Mutating an antibody Fv against a phage gp6-like head-tail connector protein

The target, phage gp6-like head-tail connector protein: MVSKTKIDIVNSALVLVGDNPITSLDDQTTQALVANTLLDDIVEAELFETRWRFALNTSVSTFVSSKTHPTGLGVFQIPSGTIRIWNVLERGKSVLGEWEMEGDKLLIDADANSDIAIERTVEPHVAYWPPHFRMAIIHALAAVFCMGLTDNDDKSKLLSAVGDTYRRKARAQDSGQSTPRVVNTSQMLASRRGVRSGNEGLI

The starting heavy and light chains, each numbered sequentially: VH: QVQLVESGGGLVQPGGSLRLSCAASGLTLSYYLMNWVRQAPGKGLEWVSVIKNSRYINYADSVKGRFTISRHNSKNTLYLEMNSLRPEDTAVYYCARDNGDTWSAMAVWGQGTTVTVSS VL: DIQLTQSPSSLSASVGDRVTITCQASQDINGVLNWYQQKPGKAPKLLIYDADNLHTGVPSRFSASGSGTDFTFTISSLQPEDIATYYCQHGPEHPGSDFTFGGGTKVEIK

This is the structural model for those sequences.
Amino acid sequence: MVSKTKIDIVNSALVLVGDNPITSLDDQTTQALVANTLLDDIVEAELFETRWRFALNTSVSTFVSSKTHPTGLGVFQIPSGTIRIWNVLERGKSVLGEWEMEGDKLLIDADANSDIAIERTVEPHVAYWPPHFRMAIIHALAAVFCMGLTDNDDKSKLLSAVGDTYRRKARAQDSGQSTPRVVNTSQMLASRRGVRSGNEGLI
Amino acid sequence: QVQLVESGGGLVQPGGSLRLSCAASGLTLSYYLMNWVRQAPGKGLEWVSVIKNSRYINYADSVKGRFTISRHNSKNTLYLEMNSLRPEDTAVYYCARDNGDTWSAMAVWGQGTTVTVSS
Amino acid sequence: DIQLTQSPSSLSASVGDRVTITCQASQDINGVLNWYQQKPGKAPKLLIYDADNLHTGVPSRFSASGSGTDFTFTISSLQPEDIATYYCQHGPEHPGSDFTFGGGTKVEIK
Repeated sequence: MVSKTKIDIVNSALVLVGDNPITSLDDQTTQALVANTLLDDIVEAELFETRWRFALNTSVSTFVSSKTHPTGLGVFQIPSGTIRIWNVLERGKSVLGEWEMEGDKLLIDADANSDIAIERTVEPHVAYWPPHFRMAIIHALAAVFCMGLTDNDDKSKLLSAVGDTYRRKARAQDSGQSTPRVVNTSQMLASRRGVRSGNEGLI
Repeated sequence: QVQLVESGGGLVQPGGSLRLSCAASGLTLSYYLMNWVRQAPGKGLEWVSVIKNSRYINYADSVKGRFTISRHNSKNTLYLEMNSLRPEDTAVYYCARDNGDTWSAMAVWGQGTTVTVSS
Repeated sequence: DIQLTQSPSSLSASVGDRVTITCQASQDINGVLNWYQQKPGKAPKLLIYDADNLHTGVPSRFSASGSGTDFTFTISSLQPEDIATYYCQHGPEHPGSDFTFGGGTKVEIK
């Protein structure tokens, strides 16, 4: 059973700056306001910047038959929860042609008969974040608290530097998990927007 | 006082449309994953839709393409727009908020609003 | 797709009995499983989240455990007010994933 939660992450960051914990996201405190404003953005930015294996997901991109694009390219739906697209696959192989994003749509030279999937970053349930990634987020949030709550530039820079160290460690630990889980290949390709097949995007 | 209150239910003919509202008090909807869950008469719970923000919206296969979840932050209100309604959409519809610690558990529920789809 | 199978679909027990309900997932769900109580005509009420965490204000006679695919919910000493239908629920694995409910277990007093 996982014991770490979003409030645990926030309160860990508050301990690092010597401030009082919160009990709820709805607390009427500056600490809760800062957390609610910035935590999700910090996490999404960190997930966007690196191809984190623990956050990778391959999902079907369904042809949108009701739309016609002026370029003549096929229009495909980008699945919900996509933070970043790393690769577009047709029949399990990277497509040779270019692809583009337009809003929540993927534009590619393919049609309704094409089996299009994307390799993407999603945000896993907080309980499954690797320890070094969790620590990197805690320190990033603590640096923000330090600037916003304590006006201590030197401590904020130190917390950012420690956070960078945890970020590097998290990347090293993540890269050591190079072998994909074999049992999930067909389930990953069968996954659809709004349908769950036991997606192993949570580690 | 944390409270969710659903409204907008009623009787509608097949093929019709309806918009449900869920007004929140004592909590800020944008901080949480918000869900719609329905329960047909005499049946179990069925998840319908979830929203966190514009990037994180999802629907059950049974309603995808027909239902649209949305949120108005300044009104602190969650919506479910239901189109092309079918008799099997007849149910009590609940809105539900996560527990604030994880995204999965629904800790705060409204009383529900009843939707009946019949000719 | 993850499917949840609750067993039994209904049961009857006497006041004071230990009641056990199981929920089996079609695949490993890493303990992301919650338990709800629903009394007739009322909204569901969260009892236990993330496999074994008791929600605030829930009596200690309720407990749960499990990992992987097999999860168990227990009422240590059944009380008259525990007559209800109990549901397990999984999801999401990530924001934008589906949620799934089990079929429910109706608990009655003999």

All structures and binding outcomes here are computational predictions, and none has been measured.

The first candidate is heavy Y56→R + light N30→L. Heavy Y56 rests against target G81, while light N30 packs on target Y128 and hydrogen-bonds to it through the backbone. Does this improve predicted binding? No, it is a regression. The model finds no reliable pose, and either mutation could be responsible. The starting design remains the parent sequence.

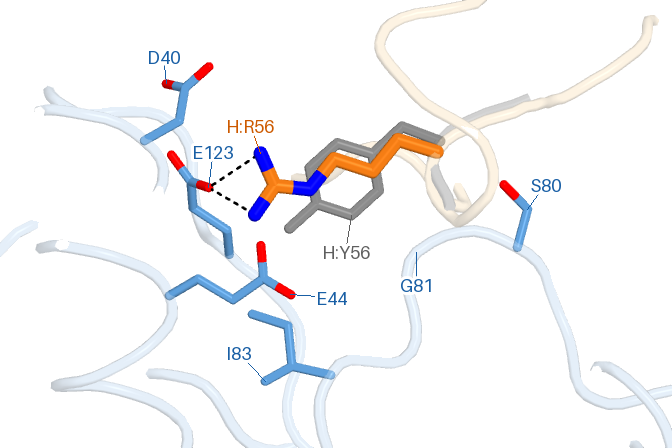
Heavy Y56→R near target S80, G81 and I83, with the old side chain gray, the new one orange and target residues blue. Dashes in these pictures mark polar contacts in a single prediction; the text goes by what most predictions agree on, which may be fewer bonds.

Light E93 forms a backbone-to-backbone hydrogen bond with target H125. Does light E93→D retain less predicted affinity than the parent sequence? No, it retains about the same and is set aside. The pose shifts, and D93 keeps that bond while adding packing and a hydrogen bond with target Y128. A main-chain bond probably tolerates the shorter acid, though the added contacts bring no evident benefit.

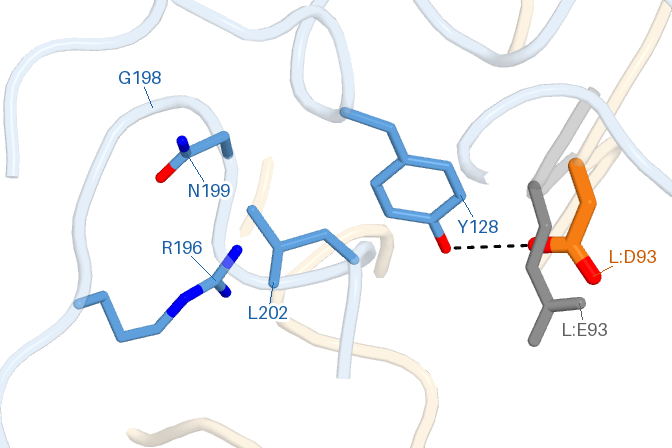
Light E93→D with target Y128, R196 and N199.

Heavy L27 only grazes target D26, and light N30 lies against target Y128. Compare heavy L27→F + light N30→S with the parent sequence: which is predicted to bind more tightly? Neither; they look equivalent, so the parent stays. In a shifted pose, F27 still grazes D26, and heavy Y32 stops packing there. S30 packs on Y128, and the backbone hydrogen bond passes to light G31, which may compensate.

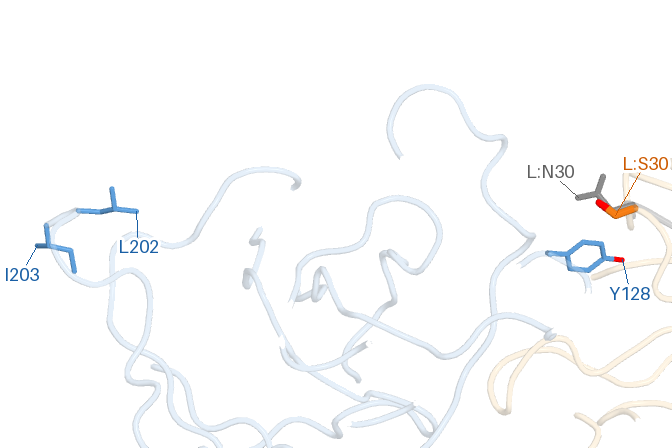
Light N30→S with target Y128, L202 and I203.

Light D50, in CDR-L2, makes only glancing contact with target M1 and H125. Is light D50→I predicted to be better, worse or the same? About the same, and it is not kept. I50 packs on target S3 and H125 as the pose shifts. Heavy T102 gains packing on target T5, heavy W103 loses it on target P124, and the backbone bond to target Y128 moves from light N30 to I29. Gains and losses seem to cancel.

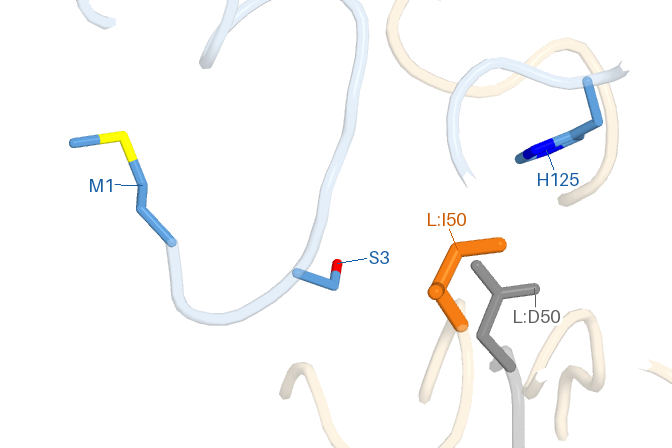
Light D50→I with target M1, S3 and H125.

Heavy Y56, in CDR-H2, packs against target G81. Does heavy Y56→S alone improve predicted binding? No, it is a large regression and is discarded. No dependable pose emerges. Glycine leaves the backbone exposed for a flat ring to cover, and serine is probably too small for that, although the tyrosine might also support its own loop.

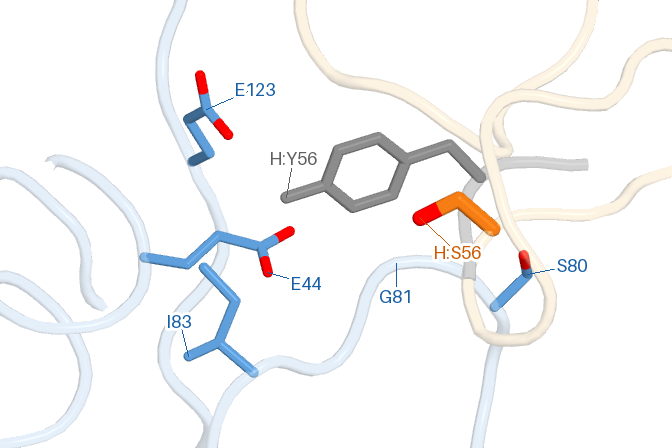
Heavy Y56→S with target S80, G81 and I83.

Heavy L27 sits in CDR-H1, just brushing target D26. Does heavy L27→F by itself retain less predicted affinity? Yes, it retains less, and leucine stays. The placement becomes uncertain. A bulkier ring might disturb the loop, but the contacts do not explain why the same mutation was tolerated alongside light N30→S.

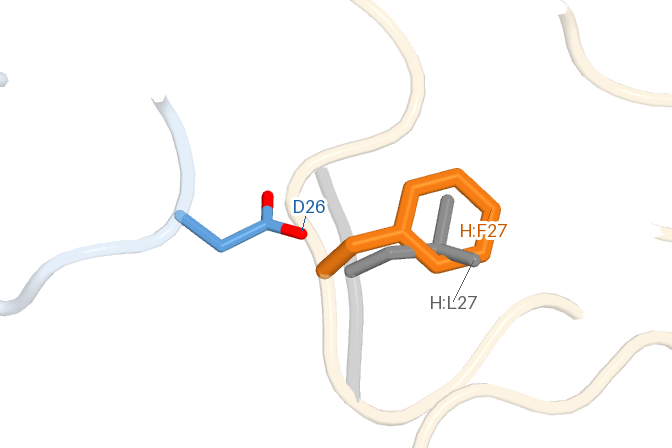
Heavy L27→F with target D26.

Heavy Y56 covers target G81, whereas light Y49 is a framework residue with no consistent target contact. Between heavy Y56→F + light Y49→F and the parent sequence, which is predicted to bind more tightly? The parent, by a wide margin, so it stays. The candidate cannot be placed with confidence. Both rings survive and only their hydroxyls go, suggesting that at least one hydroxyl matters, but the pair cannot tell us which.

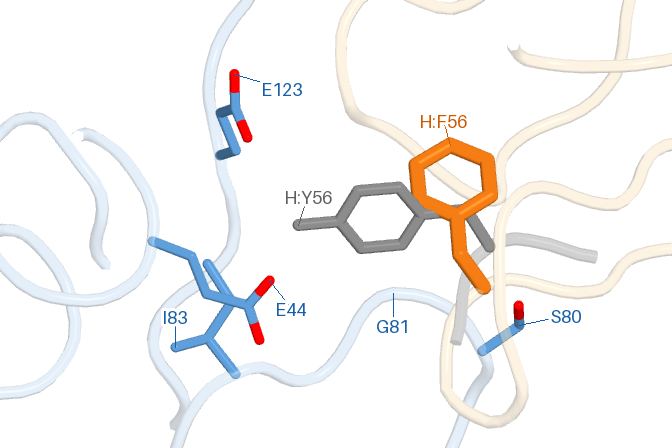
Heavy Y56→F with target E44, G81 and I83.

Light I29 scarcely reaches target Y128, and light H94 packs on target V122. Is light I29→S + light H94→N better, worse or the same in predicted binding? Worse, and both are dropped. There is no trustworthy pose to inspect. Smaller polar residues could loosen CDR-L1, reduce the cover over V122, or both.

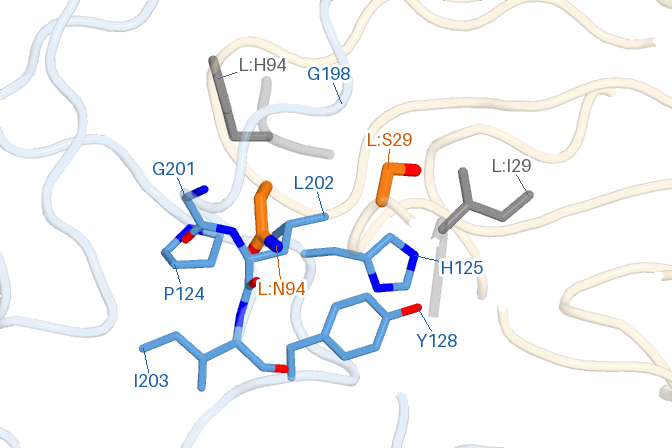
Light H94→N and light I29→S, laid onto the parent's pose, with target P124, H125 and Y128.

Heavy Y32 packs on and hydrogen-bonds to target D26, while heavy Y56 meets target G81. Does heavy Y32→S + heavy Y56→D improve predicted binding? No, it is far worse, and the parent sequence stands. The model settles on no clear pose. Two contacting rings disappear at once, and since replacing Y56 alone was already very costly, the share due to Y32 is unknown.

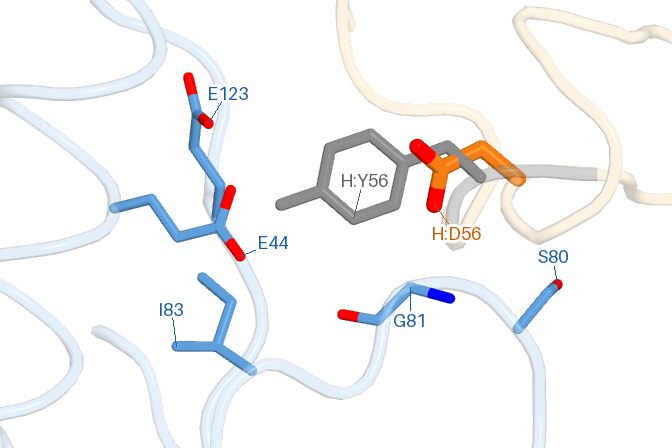
Heavy Y56→D with target E44, S80 and G81.

Light N30, in CDR-L1, packs on target Y128 and makes a backbone hydrogen bond to it. Does light N30→R retain less predicted affinity? No, it holds more and becomes the parent sequence. The pose shifts, and R30 keeps the packing without the hydrogen bond. Arginine's long chain and flat, positive tip can lie well against an aromatic ring, which may explain the gain.

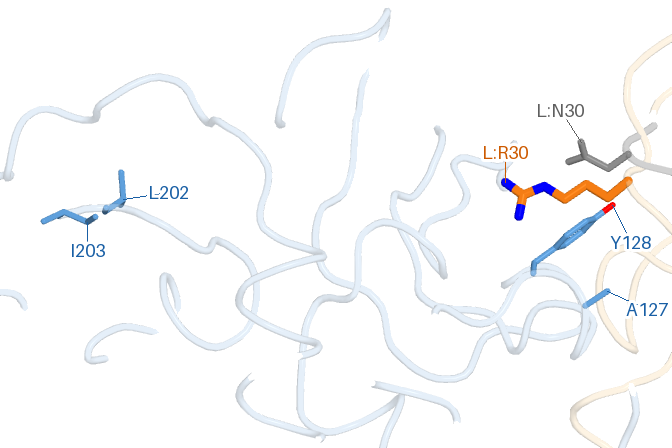
Light N30→R with target A127, Y128 and L202.

Light R30 now lies against target Y128. Compare light R30→Y with the parent sequence: which is expected to bind more tightly? The parent, so arginine stays. Y30 also packs on Y128, and the contacts alone do not explain the difference. Size is apparently not enough, and arginine's charge or flexibility may be what helps.

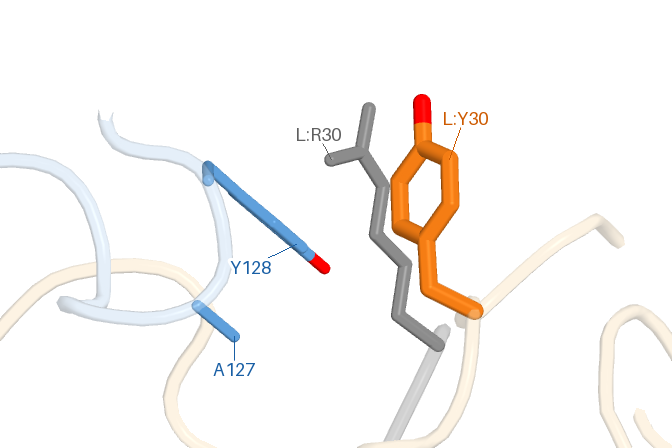
Light R30→Y with target A127 and Y128.

Heavy R55, in CDR-H2, forms a salt bridge with target E44, hydrogen-bonds to target S80, G81 and T82, and packs along G81 to I83. Is heavy R55→N predicted to be better, worse or the same? About the same, and the parent sequence keeps its arginine. N55 makes no lasting target contact. Heavy Y32 gains packing on target L25, while heavy W103 loses it on target P124. Exposed salt bridges often contribute little because water competes for the charges, but the contacts do not explain so mild a result.

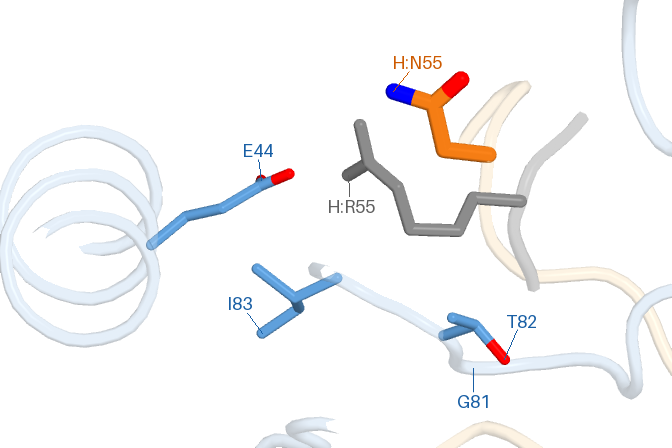
Heavy R55→N with target E44, G81, T82 and I83.

Light P95, in CDR-L3, packs on target E123. Does light P95→F improve predicted binding? Yes, and it becomes the parent sequence. F95 keeps the packing and adds a backbone-to-backbone hydrogen bond with E123. Proline has no amide hydrogen and restricts the backbone, so replacing it plausibly allows this pairing. Heavy T102 gains a backbone bond to target H125, heavy R55 loses one to target S80, and heavy W103 trades packing on target P124 and H125 for K6.

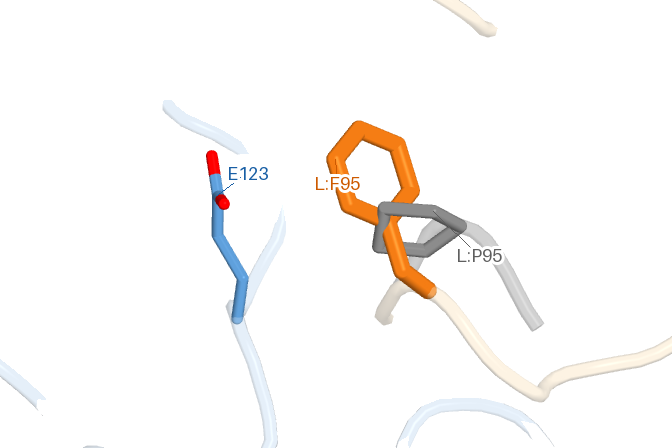
Light P95→F with target E123.

Heavy D101, in CDR-H3, packs on target T5 and I7 and pairs with the backbone of target K6. Light H94 now hydrogen-bonds to target N57 as well as packing on V122. Does heavy D101→G + light H94→Y retain less predicted affinity? No, it holds more, and both mutations are kept. G101 only skims T5 and K6, while Y94 preserves the histidine's contacts and adds packing on N57. Heavy T28 gains hydrogen bonds to target D26, heavy Y31 gains packing on target L25, and heavy W103 leaves K6. The larger ring may fit better, or glycine may relax CDR-H3; neither mutation is tested alone.

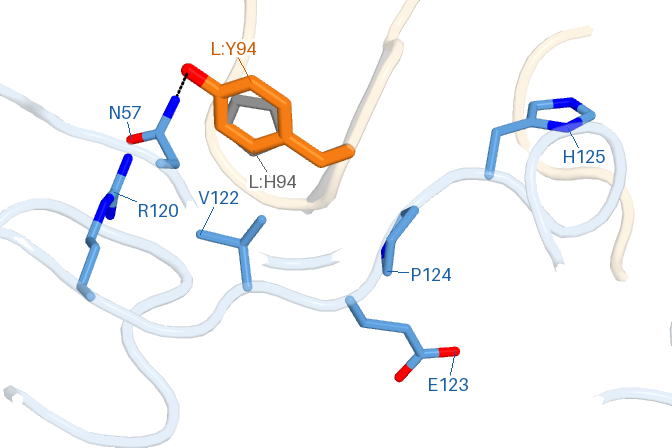
Light H94→Y with target N57, V122 and E123.

The best design carries light N30→R + light P95→F + heavy D101→G + light H94→Y. It has a confidently modelled interface and is predicted to bind far better than the start.

Its sequence: VH: QVQLVESGGGLVQPGGSLRLSCAASGLTLSYYLMNWVRQAPGKGLEWVSVIKNSRYINYADSVKGRFTISRHNSKNTLYLEMNSLRPEDTAVYYCARDNGGTWSAMAVWGQGTTVTVSS VL: DIQLTQSPSSLSASVGDRVTITCQASQDIRGVLNWYQQKPGKAPKLLIYDADNLHTGVPSRFSASGSGTDFTFTISSLQPEDIATYYCQHGPEYFGSDFTFGGGTKVEIK

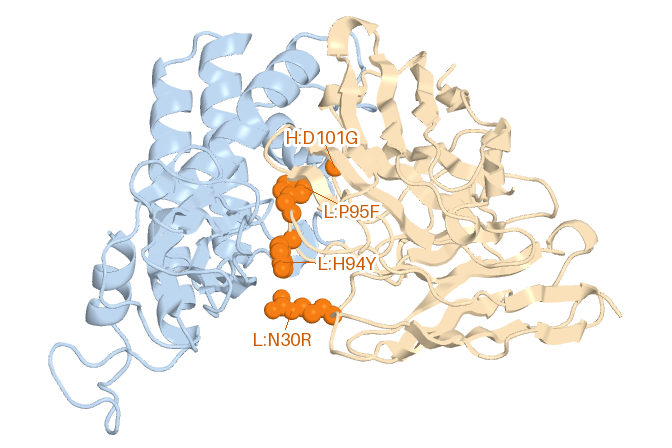
The final complex, with the target pale blue, the binder pale orange and side chains that differ from the start as orange spheres.

The predictions favor a close fit along target V122 to Y128. Light 93 and 95 pair with the backbone of H125 and E123, heavy T102, W103 and S104 gather around P124 and H125, and light R30 and V32 lie against Y128. At light 30, arginine is preferred to asparagine or tyrosine, and at light 95, phenylalanine to proline. Either acid serves at light 93. Tyrosine at light 94 covers target N57 and V122, though its benefit is seen only together with glycine at heavy 101.

Elsewhere, the modelled interface uses heavy T28, Y31 and Y32 for hydrogen bonds and ring packing around target L25 and D26, and positive side chains at heavy 52 and 55 opposite target D40 and E44, although R55 appears replaceable. The predictions argue against phenylalanine alone at heavy 27, against shrinking light 29 and 94 together, and most strongly against replacing heavy Y56. Every candidate lacking that tyrosine fares worse, even though it is not among the final design's steady contacts.